# Designing a minibinder against a PTS EIIA domain, one mutation at a time

A phenylalanine in a loop is the landmark of this site, with charged residues on one side and a largely hydrophobic patch on the other. It belongs to the target, a PTS EIIA type-2 domain-containing protein from the TACK group of archaea.

Target sequence: MKPTKVYYTFIDCDESIEALRRASQYLYNKGLVKETYVESLLKREKEFPTGLQSEKGIGVAIPHADIEHVLEEAFLAMFPTKTLYFHKMDEPDKKIPVDLVLLLVVKSTQGYMKFLSDLASTINDEKFAELVESGKTEEVINFLVKNILEKHFKVEQIERVEF

Starting binder, a helical design of 81 residues: MSLEERVRELAREAERVVEEQEREARERGGRAEEVARAALDVMERIRRVIREPGLSGPAFAVLLVLYYMLPAGLDAVRRAQ

Modelled complex:
């Protein structure tokens, strides 16, 4: 299995562009993405917004860039500390508040369909929604690792970060 | 046609478009614009179906997966240009 690193942070901003720029700068400084990553990420989110409300009522965004801008795979979860808006996937002119941003830093499309299937199932899971709504951040991360990431990657580290 | 049948047909069409994206990205057969239009059309149709009342959880998950696969394929075709 390919290695991956799991990061999570609390993010204090109200617009998707700022959140994604701050995350991209952090990933670049860590040597995980190329200098060109931020523009790819923002362009993809503008063209194909990823904000969605799950069947259990939580808001999630799942931004990702073109794989050519990635140097090492990672998974970055951002937990907003104030209302953070993303454009809605099925109504791109509208914004929704998100409870969680799952930034997918993927280098390969191999197995991507199975990964996305596990992700879709997980965000609609009742237990997952309860953990997110309760603010149980570490339990949310552990749930994501167990139900998605460990099935597709060798998870080498889980780290709380600041940016 | 029932909603479930419409979902199945749309999913099959989306899978074909993903395969065409991969082929065009690999072979550069001169169909990049045609494949891109097909991808955008299927994505728009997925957005409409995903909003329909009565859509089952499994059908939602299938369409969501395909919806996110199509932009990755579009980018692969654009890179091959």
């Amino acid at each position: 299995m390919k290695p991956t690193k799991v990061y999570y942070t609390f993010i204090d901003c109200d617009e998707s562009i700022e959140a994604l720029r701050r995350a991209s700068q952090y990933l670049y400084n860590k040597g995980l993405v190329k200098e060109t990553y931020v523009e790819s990420l923002l362009k993809r989110e503008k063209e194909f917004p990823t904000g969605l409300q799950s069947e259990k009522g939580i808001g999630v965004a799942i931004p990702h860039a073109d794989i050519e801008h990635v140097l090492e795979e990672a998974f970055l979860a951002m937990f907003p500390t104030k209302t953070l808006y993303f454009h809605k996937m099925d109504e791109p002119d509208k914004k929704i508040p998100v409870d969680l941003v799952l930034l997918l830093v993927v280098k390969s499309t191999q197995g991507y369909m199975k990964f996305l299937s596990d992700l879709a199932s997980t965000i609609n899971d009742e237990k997952f929604a309860e953990l997110v709504e309760s603010g149980k951040t570490e339990e949310v991360i552990n749930f994501l690792v167990k139900n998605i990431l460990e099935k597709h990657f060798k998870v080498e580290q889980i780290e709380r970060v600041e940016f | 046609m029932s909603l479930e049948e419409r979902v199945r047909e749309l999913a099959r069409e989306a899978e074909r478009v993903v395969e065409e994206q991969e082929r065009e990205a690999r072979e550069r057969g001169g169909r990049a614009e045609e494949v891109a239009r097909a991808a955008l059309d299927v994505m728009e149709r997925i957005r409409r179906v995903i909003r329909e009342p009565g859509l089952s959880g499994p059908a939602f998950a299938v369409l969501l997966v395909l919806y996110y696969m199509l932009p990755a394929g579009l980018d692969a075709v654009r890179r091959a240009q």

Nothing here comes from the bench: every structure and every change in binding is computed.

The binder begins with its second and third helices against the target, and its L40, M43, P71 and L74 gather around that phenylalanine, F48. Each step makes one mutation in the baseline, meaning the best design so far, and compares the two.

## Step 1: L74→D

The binder's L74, in helix 3, packs against the target's F48. Replacing it with aspartate has a strongly negative predicted effect, and the model no longer places the binder with any confidence. A likely reason is that a short, charged side chain covers an aromatic ring poorly and is costly to shield from water. The starting design stays as the baseline.

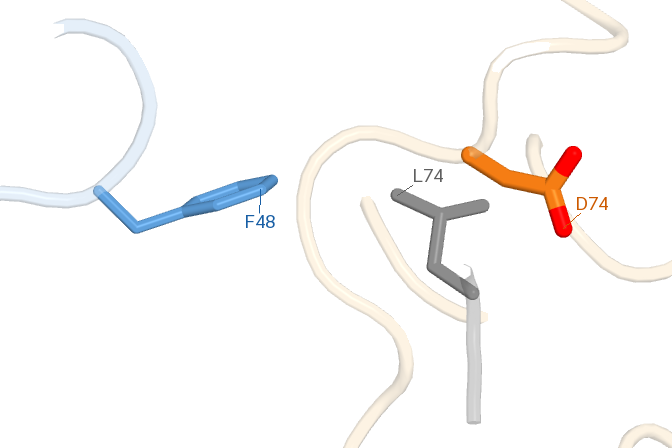
L74→D overlaid on the baseline's pose near the target's F48, with the old side chain in gray, the new one in orange and target residues in blue. Only one of the repeated predictions is pictured each time, with dashes for its possible hydrogen bonds; the text follows the consensus of the predictions, so the two can differ.

## Step 2: R78→F

One turn along helix 3, the binder's R78 forms a salt bridge with the target's E47, though it also lies near the like-charged K43. The phenylalanine variant ranks far lower and has no reliable docked arrangement. Losing the salt bridge and putting a hydrophobic ring among charges probably outweighs any relief from repulsion, so R78 stays.

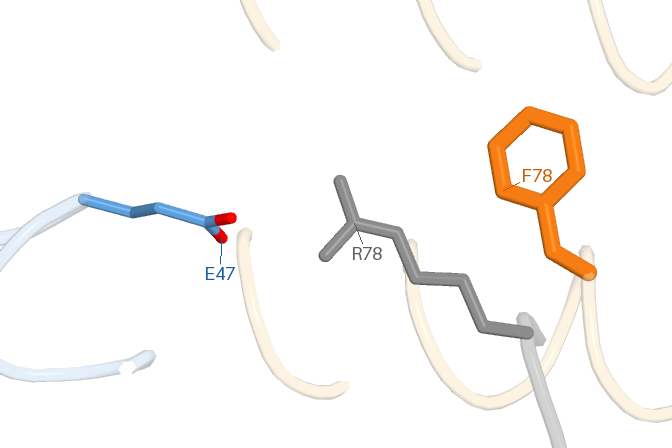
R78→F beside the target's E47.

## Step 3: G57→I

G57 sits early in the binder's helix 3 and only grazes the target's E55. With isoleucine here, the design is predicted to bind far better.

I57 packs on the target's S121. Elsewhere, the binder's F60 gains contact with the target's A120, and its Y68 hydrogen-bonds to the backbone of the target's P49. In exchange, the binder's R51 loses its salt bridge to the target's E91, and its L64 leaves the target's M89 and A120. Isoleucine plausibly supplies packing surface that glycine lacks, and may also steady the helix. This variant becomes the baseline.

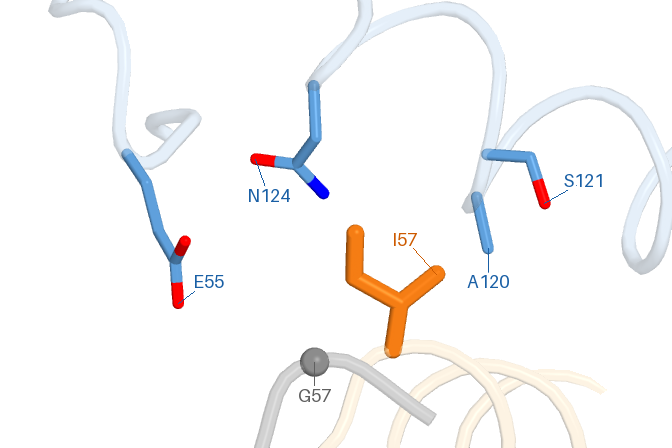
G57→I with the target's E55, A120, S121 and N124.

## Step 4: L55→K

The binder's L55 lies in the loop before helix 3, in marginal contact with the target's E55. Lysine greatly reduces predicted binding and leaves the complex without a trustworthy model. A positive charge near a glutamate looks reasonable, and the contacts don't explain the result. Perhaps the leucine supports the binder's own fold. The mutation is dropped.

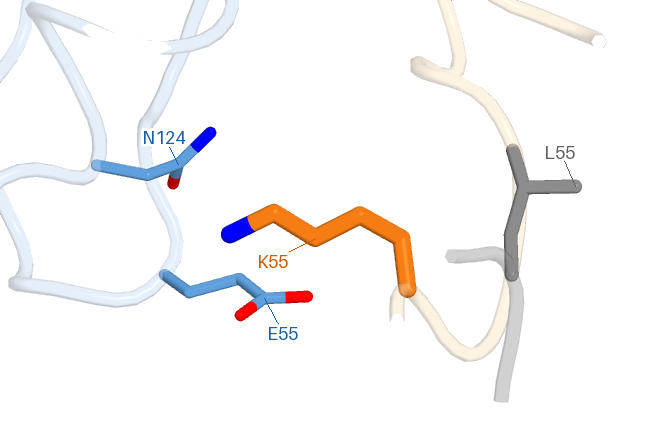
L55→K overlaid on the baseline's pose, with the target's E55 and N124.

## Step 5: R51→H

In helix 2, the binder's R51 packs on the target's D90 and E91 and hydrogen-bonds to the D90 backbone. The histidine variant ranks lower. H51 still packs on the target's D90 and makes a hydrogen bond to it, but no longer reaches E91. Arginine's length and positive charge probably suit this acidic loop better, and R51 is retained.

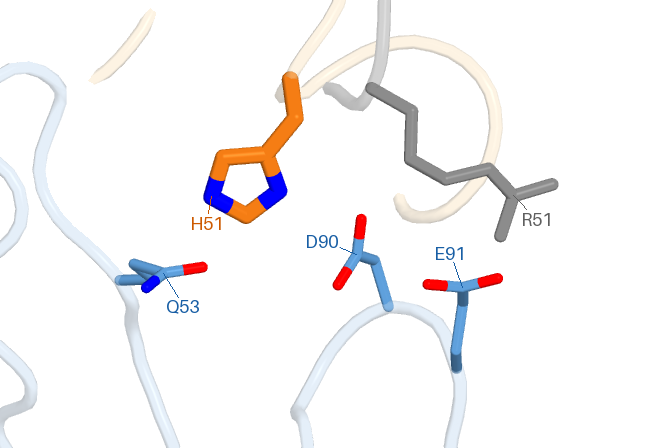
R51→H with the target's Q53, D90 and E91.

## Step 6: A72→E

A72, in the binder's helix 3, just brushes the target's R44. Changing it to glutamate improves predicted binding.

E72 forms a salt bridge with the target's R44, packs on its I67 and hydrogen-bonds to the I67 backbone. These interactions seem to outweigh the nearby negative charge of the target's D66. Other contacts shift too: the binder's R47 gains a hydrogen bond to the target's E47 backbone, and its F60 replaces its L64 against the target's L52. The baseline now carries both I57 and E72.

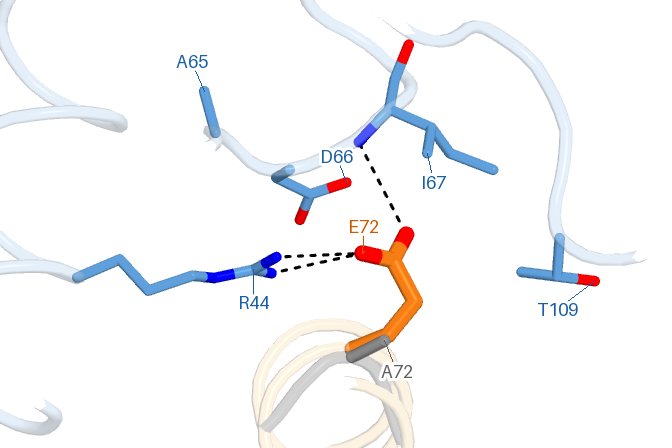
A72→E with the target's R44, A65, D66, I67 and T109.

## Step 7: L55→K

The lysine mutation in the binder's loop returns, now with E72 present. L55 still has only a glancing contact with the target's E55. The variant ranks far lower, and its placement is again uncertain. The same result in two backgrounds suggests that the leucine has a structural role which its target contacts don't reveal. L55 stays.

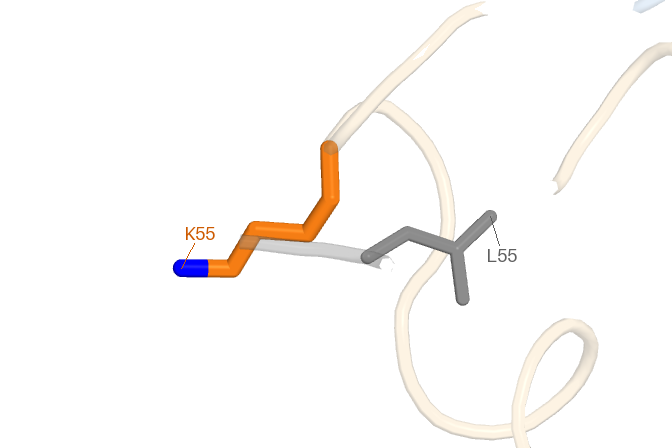
L55→K, with no target residue near enough to be drawn.

## Step 8: P71→L

The binder's P71, within helix 3, rests on the target's R44 and F48. With leucine, predicted binding is essentially unchanged. L71 touches the same residues, so either nonpolar side chain appears adequate, and the baseline keeps proline.

The binder's R47 also loses its hydrogen bond to the target's E47 backbone, and its F60 leaves the target's L52, while other packing forms. Such contacts can evidently shift with little net predicted cost.

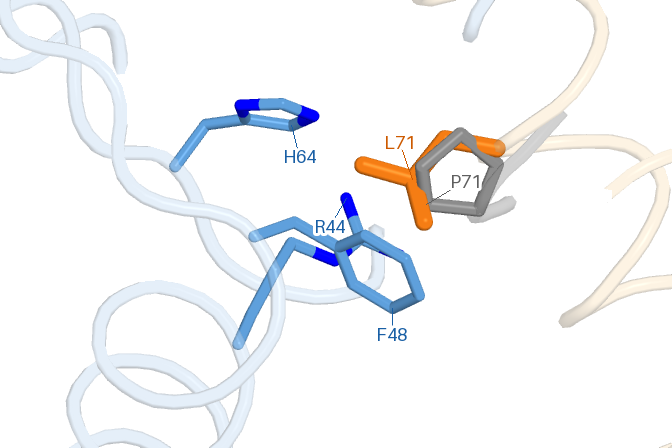
P71→L with the target's R44, F48 and H64.

## Step 9: D41→E

D41 is in the binder's helix 2 and makes no consistent contact with the target. The glutamate variant ranks about the same. E41 makes no lasting contact either, and keeping the charge at a position outside the interface presumably changes little. The baseline stands.

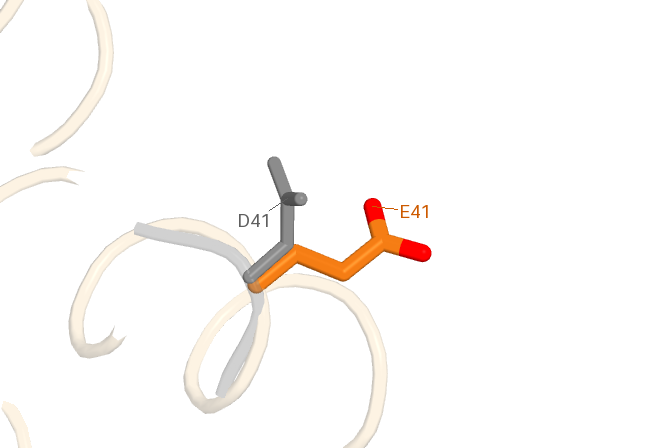
D41→E, with no target residue within drawing range.

## Step 10: F60→K

The binder's F60, in helix 3, lies against the target's L52, A120 and I123. Lysine has a large negative predicted effect, and no convincing docking emerges. These neighbors are all hydrophobic, so the likely problem is that a charge with no partner replaces a broad nonpolar ring. F60 is kept.

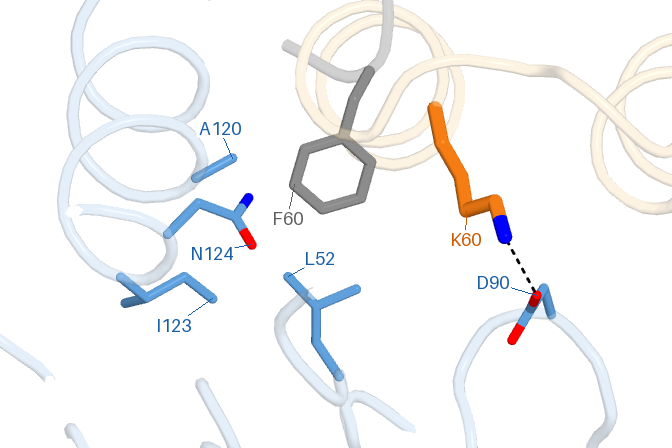
F60→K with the target's L52, D90, A120, I123 and N124.

## Step 11: E72→L

The binder's E72 holds the salt bridge to the target's R44 and the hydrogen bond to its I67 backbone, close to its D66. The leucine variant is predicted to bind far worse.

L72 packs on the target's H64 and Y112 instead, and at the other end of the helix the binder's I57 loses the target's S121. Hydrophobic contact apparently cannot replace the polar interactions, even with the repulsion gone. Glutamate remains.

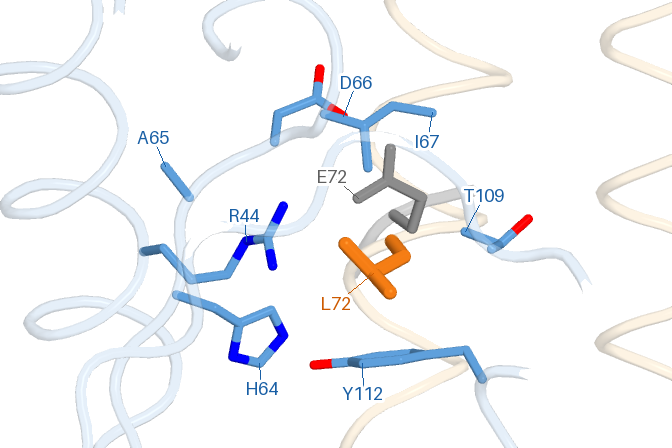
E72→L with the target's R44, H64, D66, I67 and Y112 among the residues shown.

## Step 12: R47→M

From helix 2, the binder's R47 hydrogen-bonds to the backbone of the target's E47 and M89 and packs on its D90 and P92. Methionine sharply reduces predicted binding, and the model cannot settle on a pose. It keeps a long, flexible side chain but has neither arginine's charge nor its hydrogen-bond donors, which probably help tie the binder to this surface. The mutation is not carried forward.

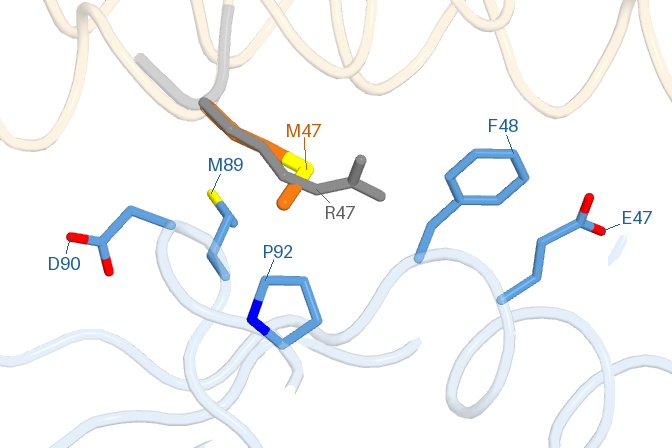
R47→M overlaid on the baseline's pose, with the target's E47, F48, M89, D90 and P92.

## Step 13: A61→L

The binder's A61, in helix 3, packs on the target's S117. With leucine, the design ranks far lower. L61 contacts the target's A120 instead, and the binder's I57 moves from the target's S121 to its E55. This suggests that the helices meet too closely here for a bulky side chain, which displaces neighboring contacts. Alanine stays.

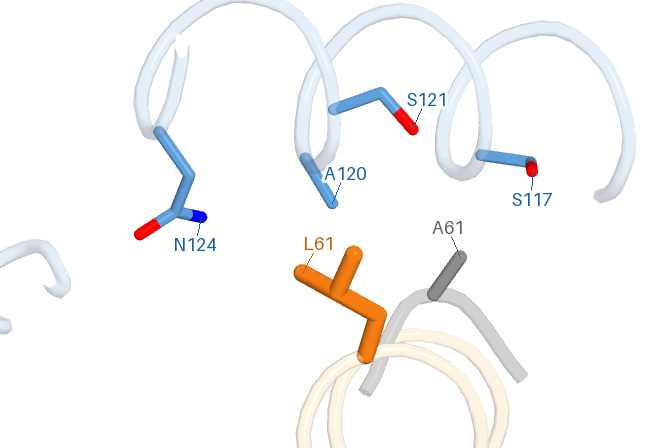
A61→L with the target's S117, A120, S121 and N124.

## Step 14: V65→R

V65, in the middle of the binder's helix 3, packs against the target's M113 and L116. The predicted effect of arginine is negative. R65 keeps contact with the target's M113 but loses L116. A compact hydrophobic side chain probably fits this patch better than a long charged one, and the baseline is unchanged.

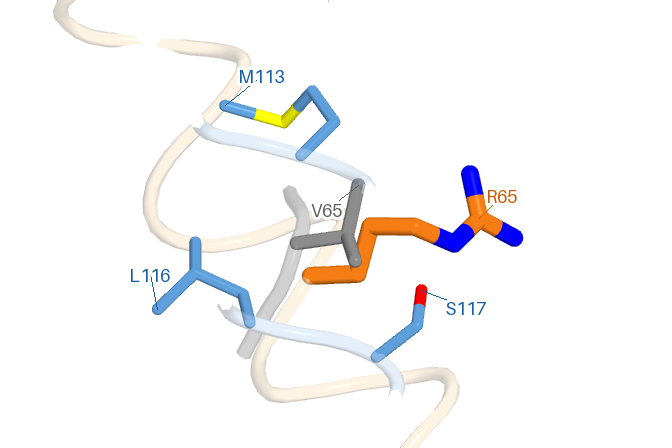
V65→R with the target's M113, L116 and S117.

## Step 15: E72→H

Histidine now replaces the binder's E72, the partner of the target's R44 and I67 backbone. This variant is predicted to bind worse. H72 packs on the target's T109 and Y112, with neither the salt bridge nor the backbone hydrogen bond. Alanine, leucine and histidine all lack those interactions and all rank below glutamate, which supports the idea that the carboxylate matters. E72 is retained.

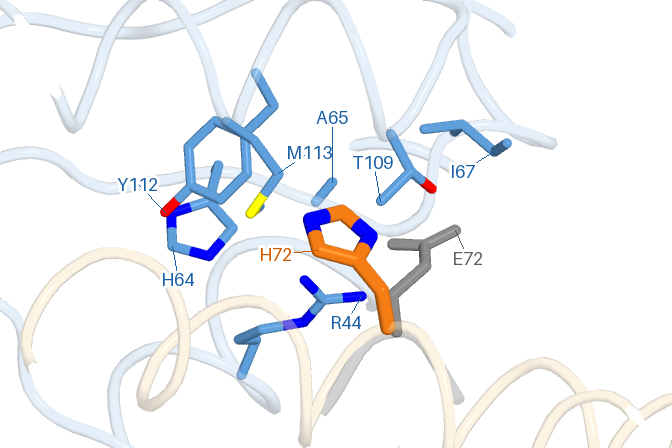
E72→H with target residues including R44, I67, T109 and Y112.

## Step 16: L64→I

The binder's L64, in helix 3, packs on the target's M89 and A120. Swapping it for its isomer isoleucine greatly reduces predicted binding.

I64 keeps those contacts and adds the target's L116, so its own contacts don't explain the drop. However, the binder's Y67 loses its packing on the target's F48 and its hydrogen bond to the P49 backbone. Branching close to the main chain may alter how the helix sits. The baseline keeps leucine.

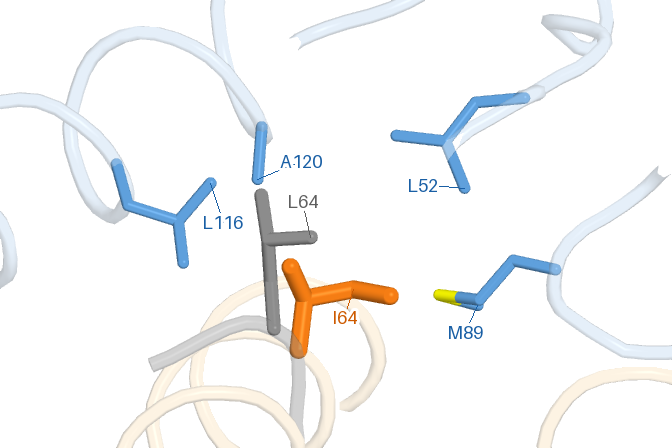
L64→I with the target's L52, M89, L116 and A120.

## Step 17: Y68→F

The binder's Y68, in helix 3, packs among the target's I62, H64, Y112 and L116 and hydrogen-bonds to the I62 backbone. The phenylalanine variant ranks about level with the baseline. F68 keeps that packing without the hydrogen bond, suggesting that the ring matters more than the hydroxyl. With no clear gain, tyrosine stays.

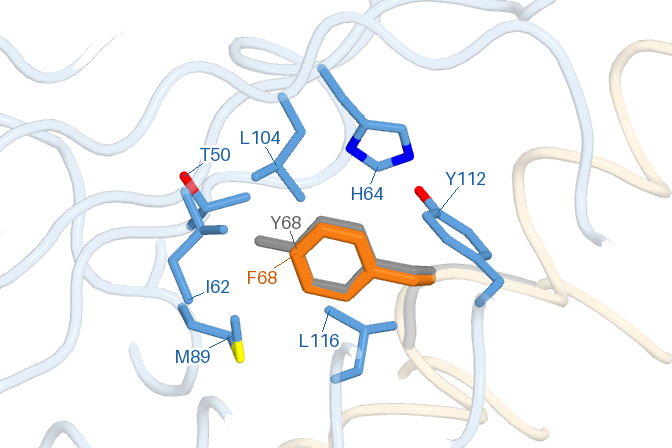
Y68→F with target residues including I62, H64, Y112 and L116.

## The best design

The best design carries G57→I and A72→E. It ranks far higher than the start, and its interface is predicted with confidence.

Final binder sequence: MSLEERVRELAREAERVVEEQEREARERGGRAEEVARAALDVMERIRRVIREPGLSIPAFAVLLVLYYMLPEGLDAVRRAQ

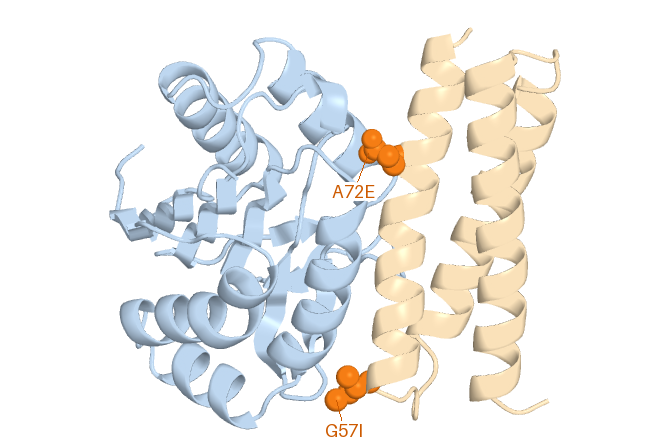
The whole final complex, with the target in pale blue, the binder in pale orange and the side chains that differ from the start as orange spheres.

## What this target wants from a binder

The predictions favor a hydrophobic face along the binder's helix 3, with I57 against the target's S121 and N124, F60 on its L52, A120 and I123, and V65 on its M113 and L116. Shape counts too: the binder does better with alanine than leucine at 61, and with leucine than isoleucine at 64. Either tyrosine or phenylalanine serves at 68.

Around the target's F48, they favor nonpolar cover, with leucine at binder position 74 and proline or leucine at 71. The binder's L40, M43 and Y67 also touch this ring, though none is tested by mutation.

At the polar edges, they favor matched partners: the binder's E72 for the target's R44 and I67 backbone, its R78 for the target's E47, and its R47 and R51 for the loop around the target's D90. The binder's D75 and R79 add modelled salt bridges that remain untested.

The changes to avoid, on these predictions, are charges at the binder's hydrophobic positions 60, 65 and 74, nonpolar replacements for its R47, E72 and R78, and histidine at 51 or 72. Lysine at binder position 55 is also disfavored, even though that residue hardly meets the target.